Engineer: The target is a UPF0033 domain-containing protein, and the site is a patch of helices and neighbouring loops.

Target sequence: MTATGDPFPQPAKTLDCVGLYCPEPVFRTREEITSVPVGQILEVLADDPASESDIKSWAKHAGHELISIEKVKGGFRFLIRRLV

Starting minibinder, 76 residues: NEEDEARRRLAGIDAFMVRYFEERVPEYQRLNEERLARAMREGSEAERRRVLRLFLGFQKFARLARERIREWRREQ

Predicted structure:
């Protein structure tokens, strides 16, 4: 369930950052979101401990919607809707 | 190359990101040092090589980030 009440939305693209070290995941996310059409969702996978805070803070500052962060096996799954 | 990539990433940084990364760089350093130490202690040869490469890439990023932060502050 997302903050907007949508059912589990389907991402347009998945960025796999598992095994990468901070701050690589947040920079890759910043770069990759530009290839996702406005209104659509980027899924990001990361297991770096710093990435939860980094990606959350970046998404808010960049004006995108952080739909969810799930703790998954050994890491995190982010869903980010591109708004701009 | 890696240096050009780091410069490109840092060139797009704004005031919010400067302040955010300035606060976060010490934690990134600590985490990367812990990962390197673990790999050296417990890793296979391939894992040690991979983690050292990533660590050295972070050291380069951290140096360039400090330089960019200093430049940004001079402009304030």
């Amino acid at each position: 369930m997302t903050a907007t009440g949508d059912p589990f939305p389907q991402p347009a693209k998945t960025l796999d950052c598992v095994g990468l070290y901070c701050p690589e995941p947040v920079f890759r996310t910043r770069e990759e979101i530009t290839s996702v059409p406005v209104g659509q969702i980027l899924e990001v996978l990361a297991d770096d401990p710093a990435s939860e805070s980094d990606i959350k803070s970046w998404a808010k500052h960049a004006g995108h919607e952080l739909i969810s962060i799930e703790k998954v096996k050994g890491g995190f799954r982010f869903l980010i809707r591109r708004l701009v | 190359n890696e240096e050009d990539e780091a410069r490109r990433r840092l060139a797009g940084i704004d005031a919010f990101m400067v302040r955010y990364f300035e606060e976060r760089v010490p934690e990134y350093q600590r985490l990367n040092e812990e990962r390197l130490a673990r790999a050296m202690r417990e890793g296979s040869e391939a894992e040690r090589r991979r983690v050292l490469r990533l660590f050295l890439g972070f050291q380069k990023f951290a140096r360039l980030a400090r330089e960019r932060i200093r430049e940004w502050r001079r402009e304030q």

Analyst: That patch mixes nonpolar and aromatic target residues, such as Y21, P23, V26, F27 and W58, with charged ones, such as R30, E31, D48 and D54. All the structures and binding effects we discuss come from computation, not measurement.

Engineer: Binder Y20 hydrogen-bonds to target S53 and D54 and rests against D54 and S57. Does Y20L make the binder less effective?

Analyst: No, it is predicted to be far more effective, and this mutant becomes the incumbent. L20 keeps contact with target D54 without the hydrogen bonds, while binder R8 gains a salt bridge to target E31 and binder L10 meets target F27. The smaller side chain may let the whole binder seat better.

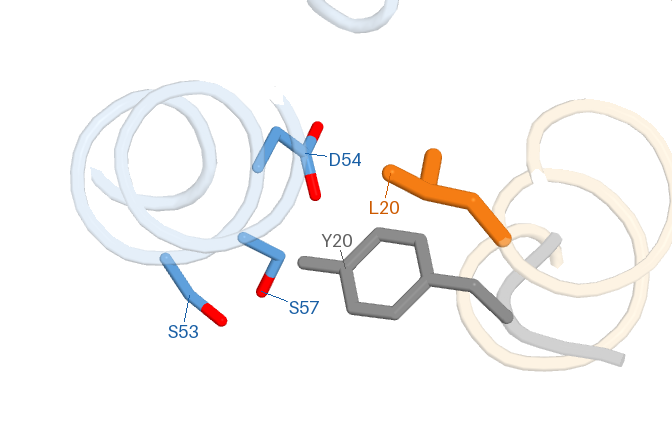
Y20L beside target S53, D54 and S57, with the old side chain gray, the new one orange and target residues blue. In every panel, a dashed line is a polar contact in that particular model; the description keeps to bonds found in a majority of the models.

Engineer: Binder L20 lies against target D54. Is L20I likely to make the binder stickier?

Analyst: No, it is expected to be less sticky. I20 only grazes target D54 and W58. Isoleucine branches close to the backbone, which probably suits this helical position less well.

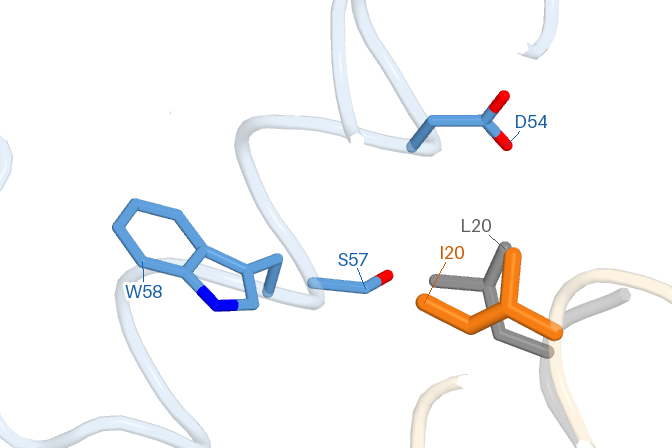
L20I with target D54, S57 and W58.

Engineer: I need a binder at least as good as the incumbent. Does F16D, replacing a ring that touches target S57, W58 and H61, clear that bar?

Analyst: No, its predicted binding falls short. Of those partners, D16 keeps only H61. A short, charged side chain probably cannot cover the surface the ring does.

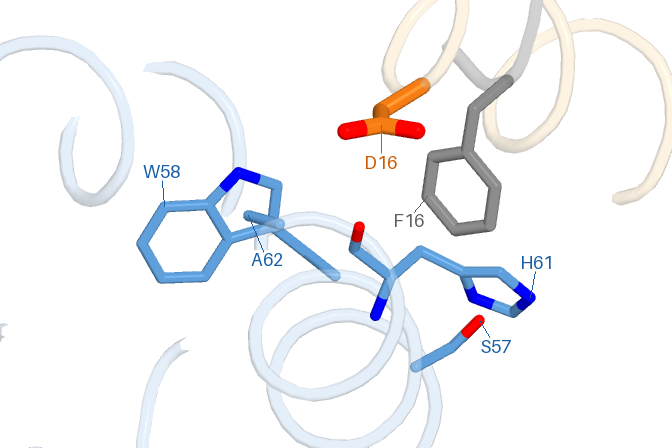
F16D with target S57, W58, H61 and A62.

Engineer: Binder R8 and R9 pair with target E31, and R9 also contacts target R28 and R30. Binder L10 touches target F27, and binder L31 target P49. What is your verdict on R8Y, R9L, L10W and L31F together?

Analyst: Strongly unfavourable; computed binding drops sharply. Both salt bridges to target E31 disappear, and binder F58 and F61 lose contact with target P23 and F27, respectively. The added bulk may disturb the fit, but no single change can be blamed.

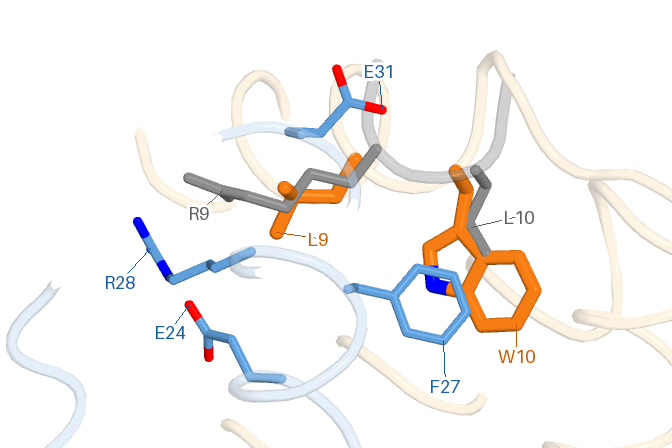
R9L and L10W with target E24, F27, R28 and E31.

Engineer: Binder R35 leans on target Y21 and forms a salt bridge with target D48. Claim: R35V and the incumbent bind about equally. True or false?

Analyst: False; the mutant is predicted to bind worse. Valine still touches target Y21, but binder N32 no longer does, and the salt bridge is gone. That charge pair probably helps hold this edge.

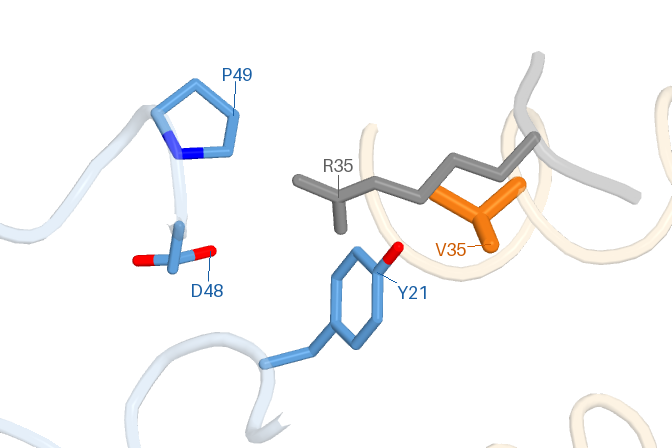
R35V with target Y21, D48 and P49.

Engineer: Binder F16 covers target S57, W58 and H61, and binder L20 meets target D54. Does F16D with L20F render the binder less effective?

Analyst: Yes, far less effective in the prediction, with no reliable bound arrangement. The loss exceeds that of F16D alone, suggesting again that a ring fits binder position 20 poorly.

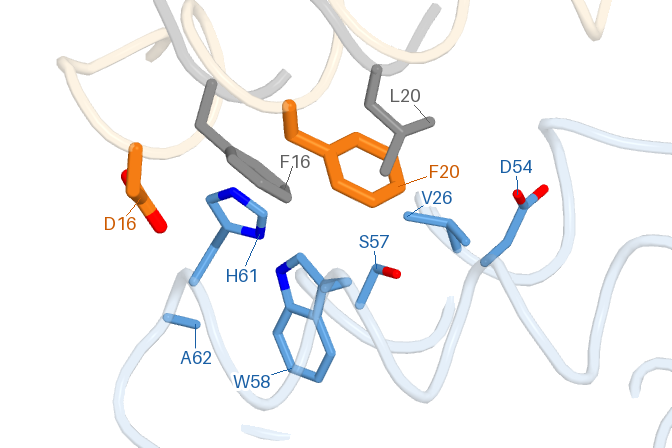
L20F and F16D with target V26, D54, S57, W58, H61 and A62.

Engineer: Binder Y28 sits against target C22, P23, A50 and D54, hydrogen-bonding to the last. Is Y28M likely to make the binder stickier?

Analyst: No, predicted binding is about unchanged, so the incumbent stays. M28 touches target Y21 instead, and the salt bridges to target E31 are lost. New contacts, binder I13 with target F27 and binder L20 with target P23, may compensate.

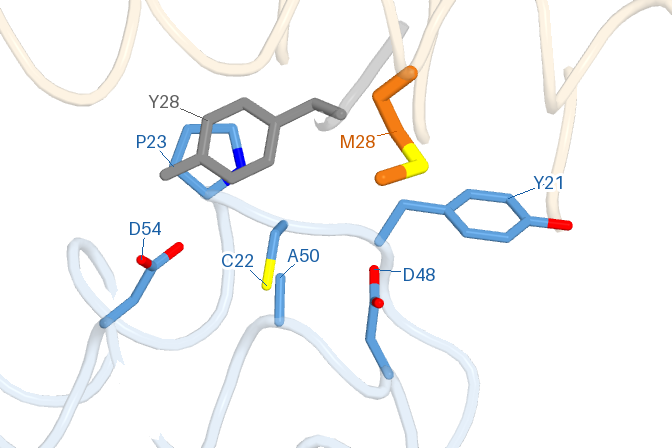
Y28M with target Y21, C22, P23, D48, A50 and D54.

Engineer: Binder R9, G12 and M17 all contact target R30. R9 also reaches target R28 and E31, M17 target F27, and binder R35 target Y21 and D48. Does a mutant with R9H, G12Y, M17S and R35L at least match the incumbent?

Analyst: No, it is predicted to fall far short, and its placement is too uncertain to read contacts. Losing the loop glycine, a nonpolar contact or the charge pairs could each contribute.

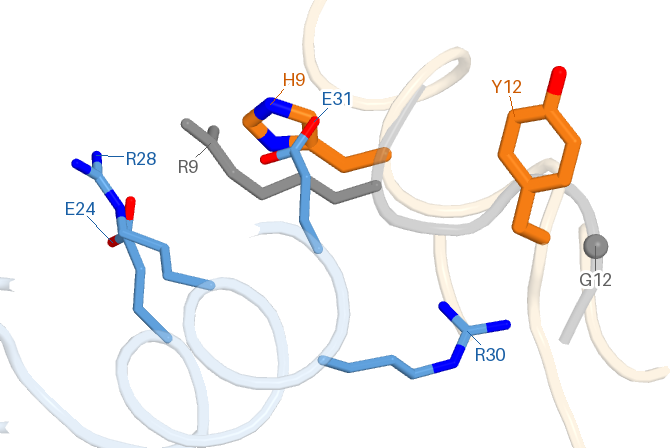
R9H and G12Y laid onto the incumbent's pose, with target E24, R28, R30 and E31.

Engineer: Binder R9 pairs with target E31 but lies near the target's positive R28. What verdict would you give R9I?

Analyst: Neutral; modelled binding is flat, and the change is not kept. I9 rests against both residues, and binder E5 gains a salt bridge to R28. Relief of charge repulsion may offset the lost bridges to E31.

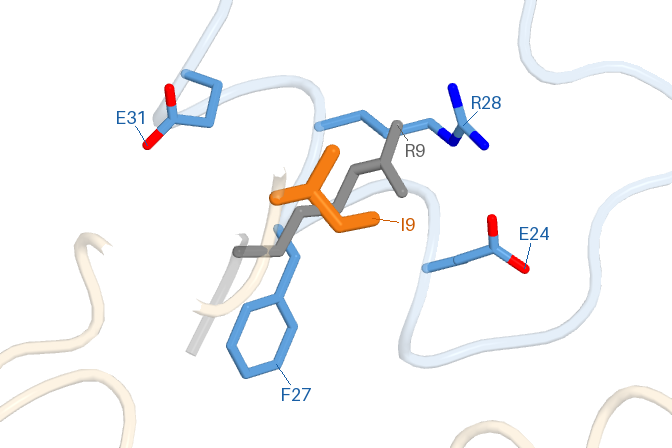
R9I with target E24, F27, R28 and E31.

Engineer: Binder K60, in the third helix, has no lasting target contact. Claim: K60R binds about as well as the incumbent. True or false?

Analyst: True, about equally by prediction, so the incumbent stands. R60 keeps the charge and likewise finds no steady partner on the target.

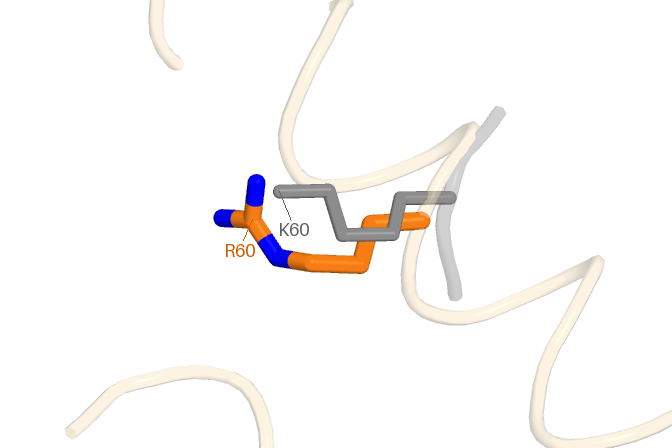
K60R, with no target residue near enough to draw.

Engineer: Now combine R9I, R24L, Y28M and K60R. Binder R9, Y28 and K60 start as just described, while binder R24 bonds to target D54 and the backbone of A50. Does this set make the binder less effective?

Analyst: No, it is predicted to be more effective, and all four changes enter the incumbent. I9 lies on target F27 and R28, M28 on target C22 and A50, and L24 just brushes target C22, P23 and D54. A less charged face may suit this partly nonpolar surface. The other three changes are neutral singly, but R24L is not isolated, so the gain may need the combination.

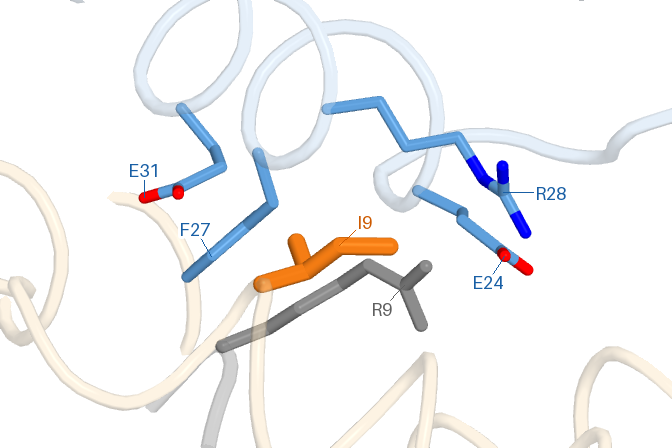
R9I with target E24, F27, R28 and E31.

Engineer: Binder G12 makes a backbone hydrogen bond to target R30, and binder D14 skims target H61. Binder F16 covers target S57, W58 and H61, and binder F61 target E24 and F27. Are G12N, D14S, F16I and F61D together likely to be stickier?

Analyst: No, far less sticky by prediction, with no dependable docking. Two rings vanish, the loop loses its glycine, and D61 would put a negative charge near target E24. Any of these could matter.

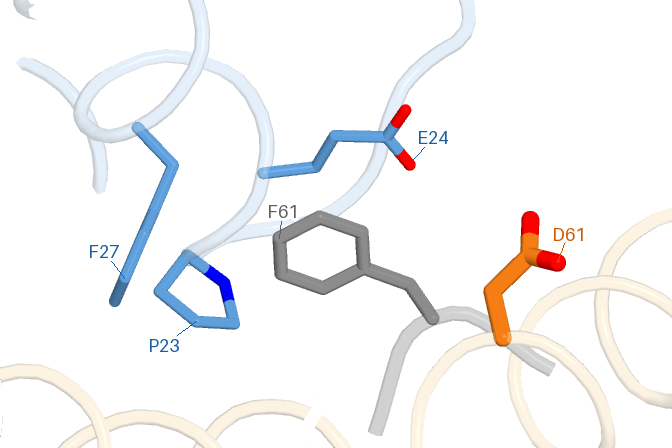
F61D laid onto the incumbent's pose, with target P23, E24 and F27.

Engineer: Take F16E, M28W, L54R and W72Y. Binder F16 has those same partners, M28 touches target C22 and A50, L54 touches target G19 and Y21, and W72 has no regular contact. Does this mutant reach the incumbent's level?

Analyst: No, computed binding is far below it, and the binder shifts. E16 pairs with target R30, W28 hydrogen-bonds to target D54, and R54 keeps target Y21, while binder I9 and L10 lose contacts. The new polar bonds apparently do not repay the disrupted packing, though no one change is isolated.

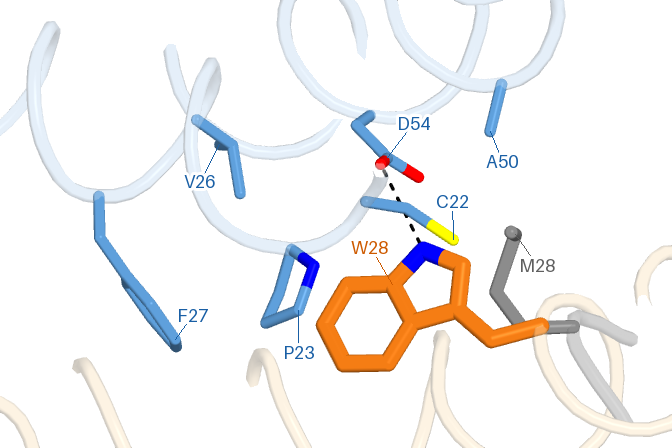
M28W, with the old binder laid onto the new pose, beside target C22, P23, V26, F27, A50 and D54.

Engineer: Binder L10 and F61 both touch target F27, and F61 also meets target E24. Your verdict on L10W with F61V?

Analyst: Very unfavourable; predicted binding falls steeply, and no trustworthy pose emerges. Enlarging one neighbour of target F27 while shrinking another may spoil the fit around its ring.

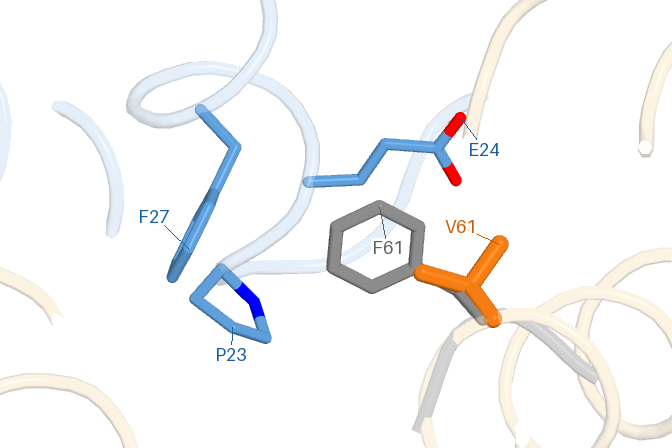
F61V laid onto the incumbent's pose, with target P23, E24 and F27.

Engineer: Binder M28 contacts target C22 and A50, and binder L54 target G19 and Y21. Claim: M28Y with L54Q binds about as well as the incumbent. True or false?

Analyst: False; it is predicted to bind better and becomes the incumbent. Y28 regains target P23 and the hydrogen bond to target D54. Q54 keeps leucine's contacts and adds hydrogen bonds to target Y21 and the G19 backbone. Both residues combine packing with polar bonding, which plausibly helps, but their shares cannot be separated.

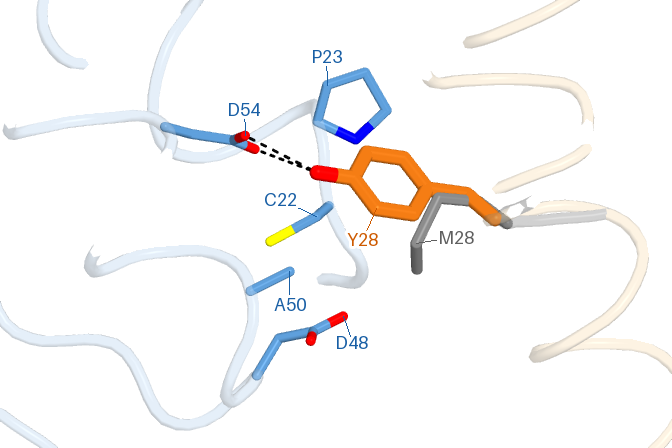
M28Y with target C22, P23, D48, A50 and D54.

Engineer: Binder L10 touches target F27, and binder M17 nestles among target V26, F27, R30 and W58. Does L10V with M17K render the binder less effective?

Analyst: Yes, far less effective as modelled, with no convincing placement. Lysine would bring a positive charge into a largely nonpolar pocket beside target R30, although the shorter V10 may also cost something.

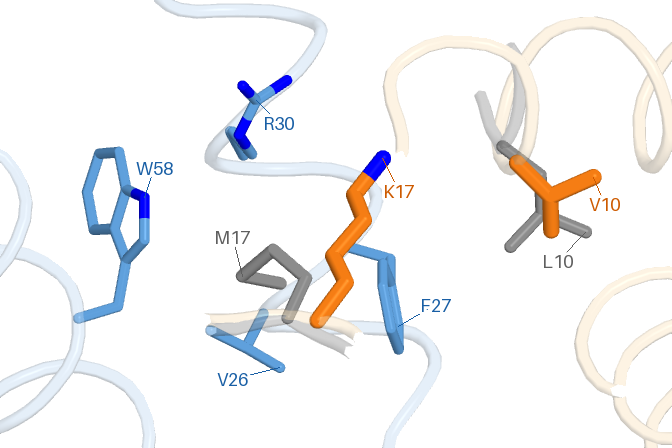
M17K and L10V with target V26, F27, R30 and W58.

Engineer: Binder F16 covers the patch around target W58, Y28 bonds to target D54, Q54 bonds to target G19 and Y21, and E45 has no stable contact. Are F16P, Y28M, E45P and Q54L together likely to be stickier?

Analyst: No, they are expected to be far less sticky, and the bound arrangement is uncertain. Prolines may distort the binder's second and third helices, while the other two changes remove hydrogen-bonding groups.

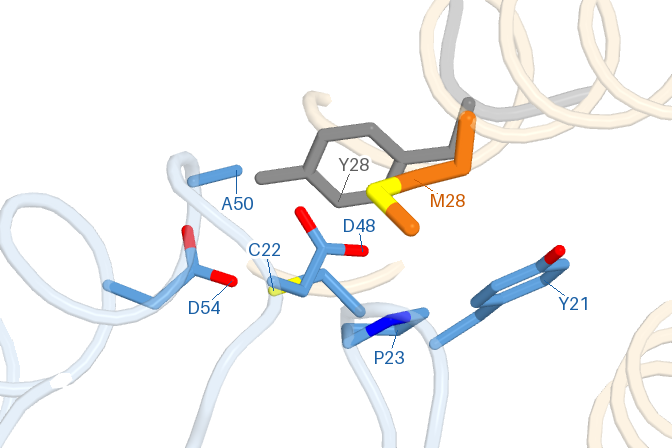
Y28M laid onto the incumbent's pose, with target Y21, C22, P23, D48, A50 and D54.

Engineer: Binder M17 contacts target V26, F27, R30 and W58. Does M17S alone clear the incumbent's bar?

Analyst: No, predicted binding falls short. S17 retains only target F27, probably because serine is too small and polar to fill the pocket.

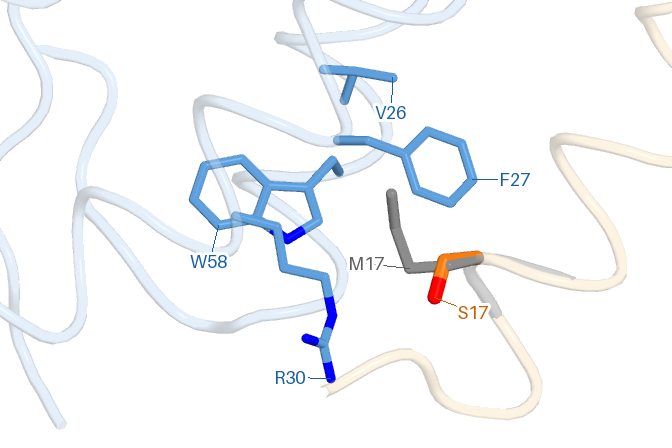
M17S with target V26, F27, R30 and W58.

Engineer: Which design is best overall?

Analyst: The incumbent carrying R9I, Y20L, R24L, L54Q and K60R, with its original Y28 restored. It is predicted to bind far better than the start, through a confidently modelled interface.

Final sequence: NEEDEARRILAGIDAFMVRLFEELVPEYQRLNEERLARAMREGSEAERRRVLRQFLGFQRFARLARERIREWRREQ

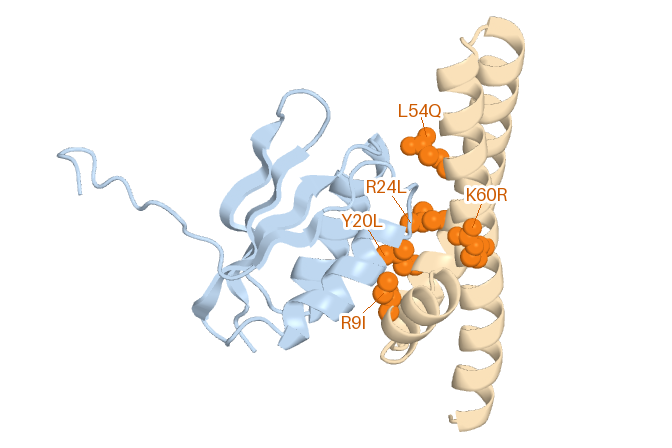
The final complex, with the target pale blue, the binder pale orange and side chains that differ from the start as orange spheres.

Engineer: What does this target want from a binder?

Analyst: The predictions favour a nonpolar centre. Binder I9, L10, I13, F21 and F61 gather around target F27, a long methionine at binder 17 reaches target V26 and W58, and a ring at binder 16 covers target S57, W58 and H61. At binder 20, leucine is preferred to tyrosine or isoleucine.

Around that centre, they favour well-placed polar groups, most clearly binder R35 against target D48. Binder Y28 and Q54 are favoured as a pair, bonding to target D54 and to the target loop at G19 and Y21.

They disfavour aspartate at binder 16, serine at 17 and valine at 35. On the less direct evidence of combined changes, they also argue against charge at 17, replacing G12 or F61, resizing L10 and putting prolines in helices.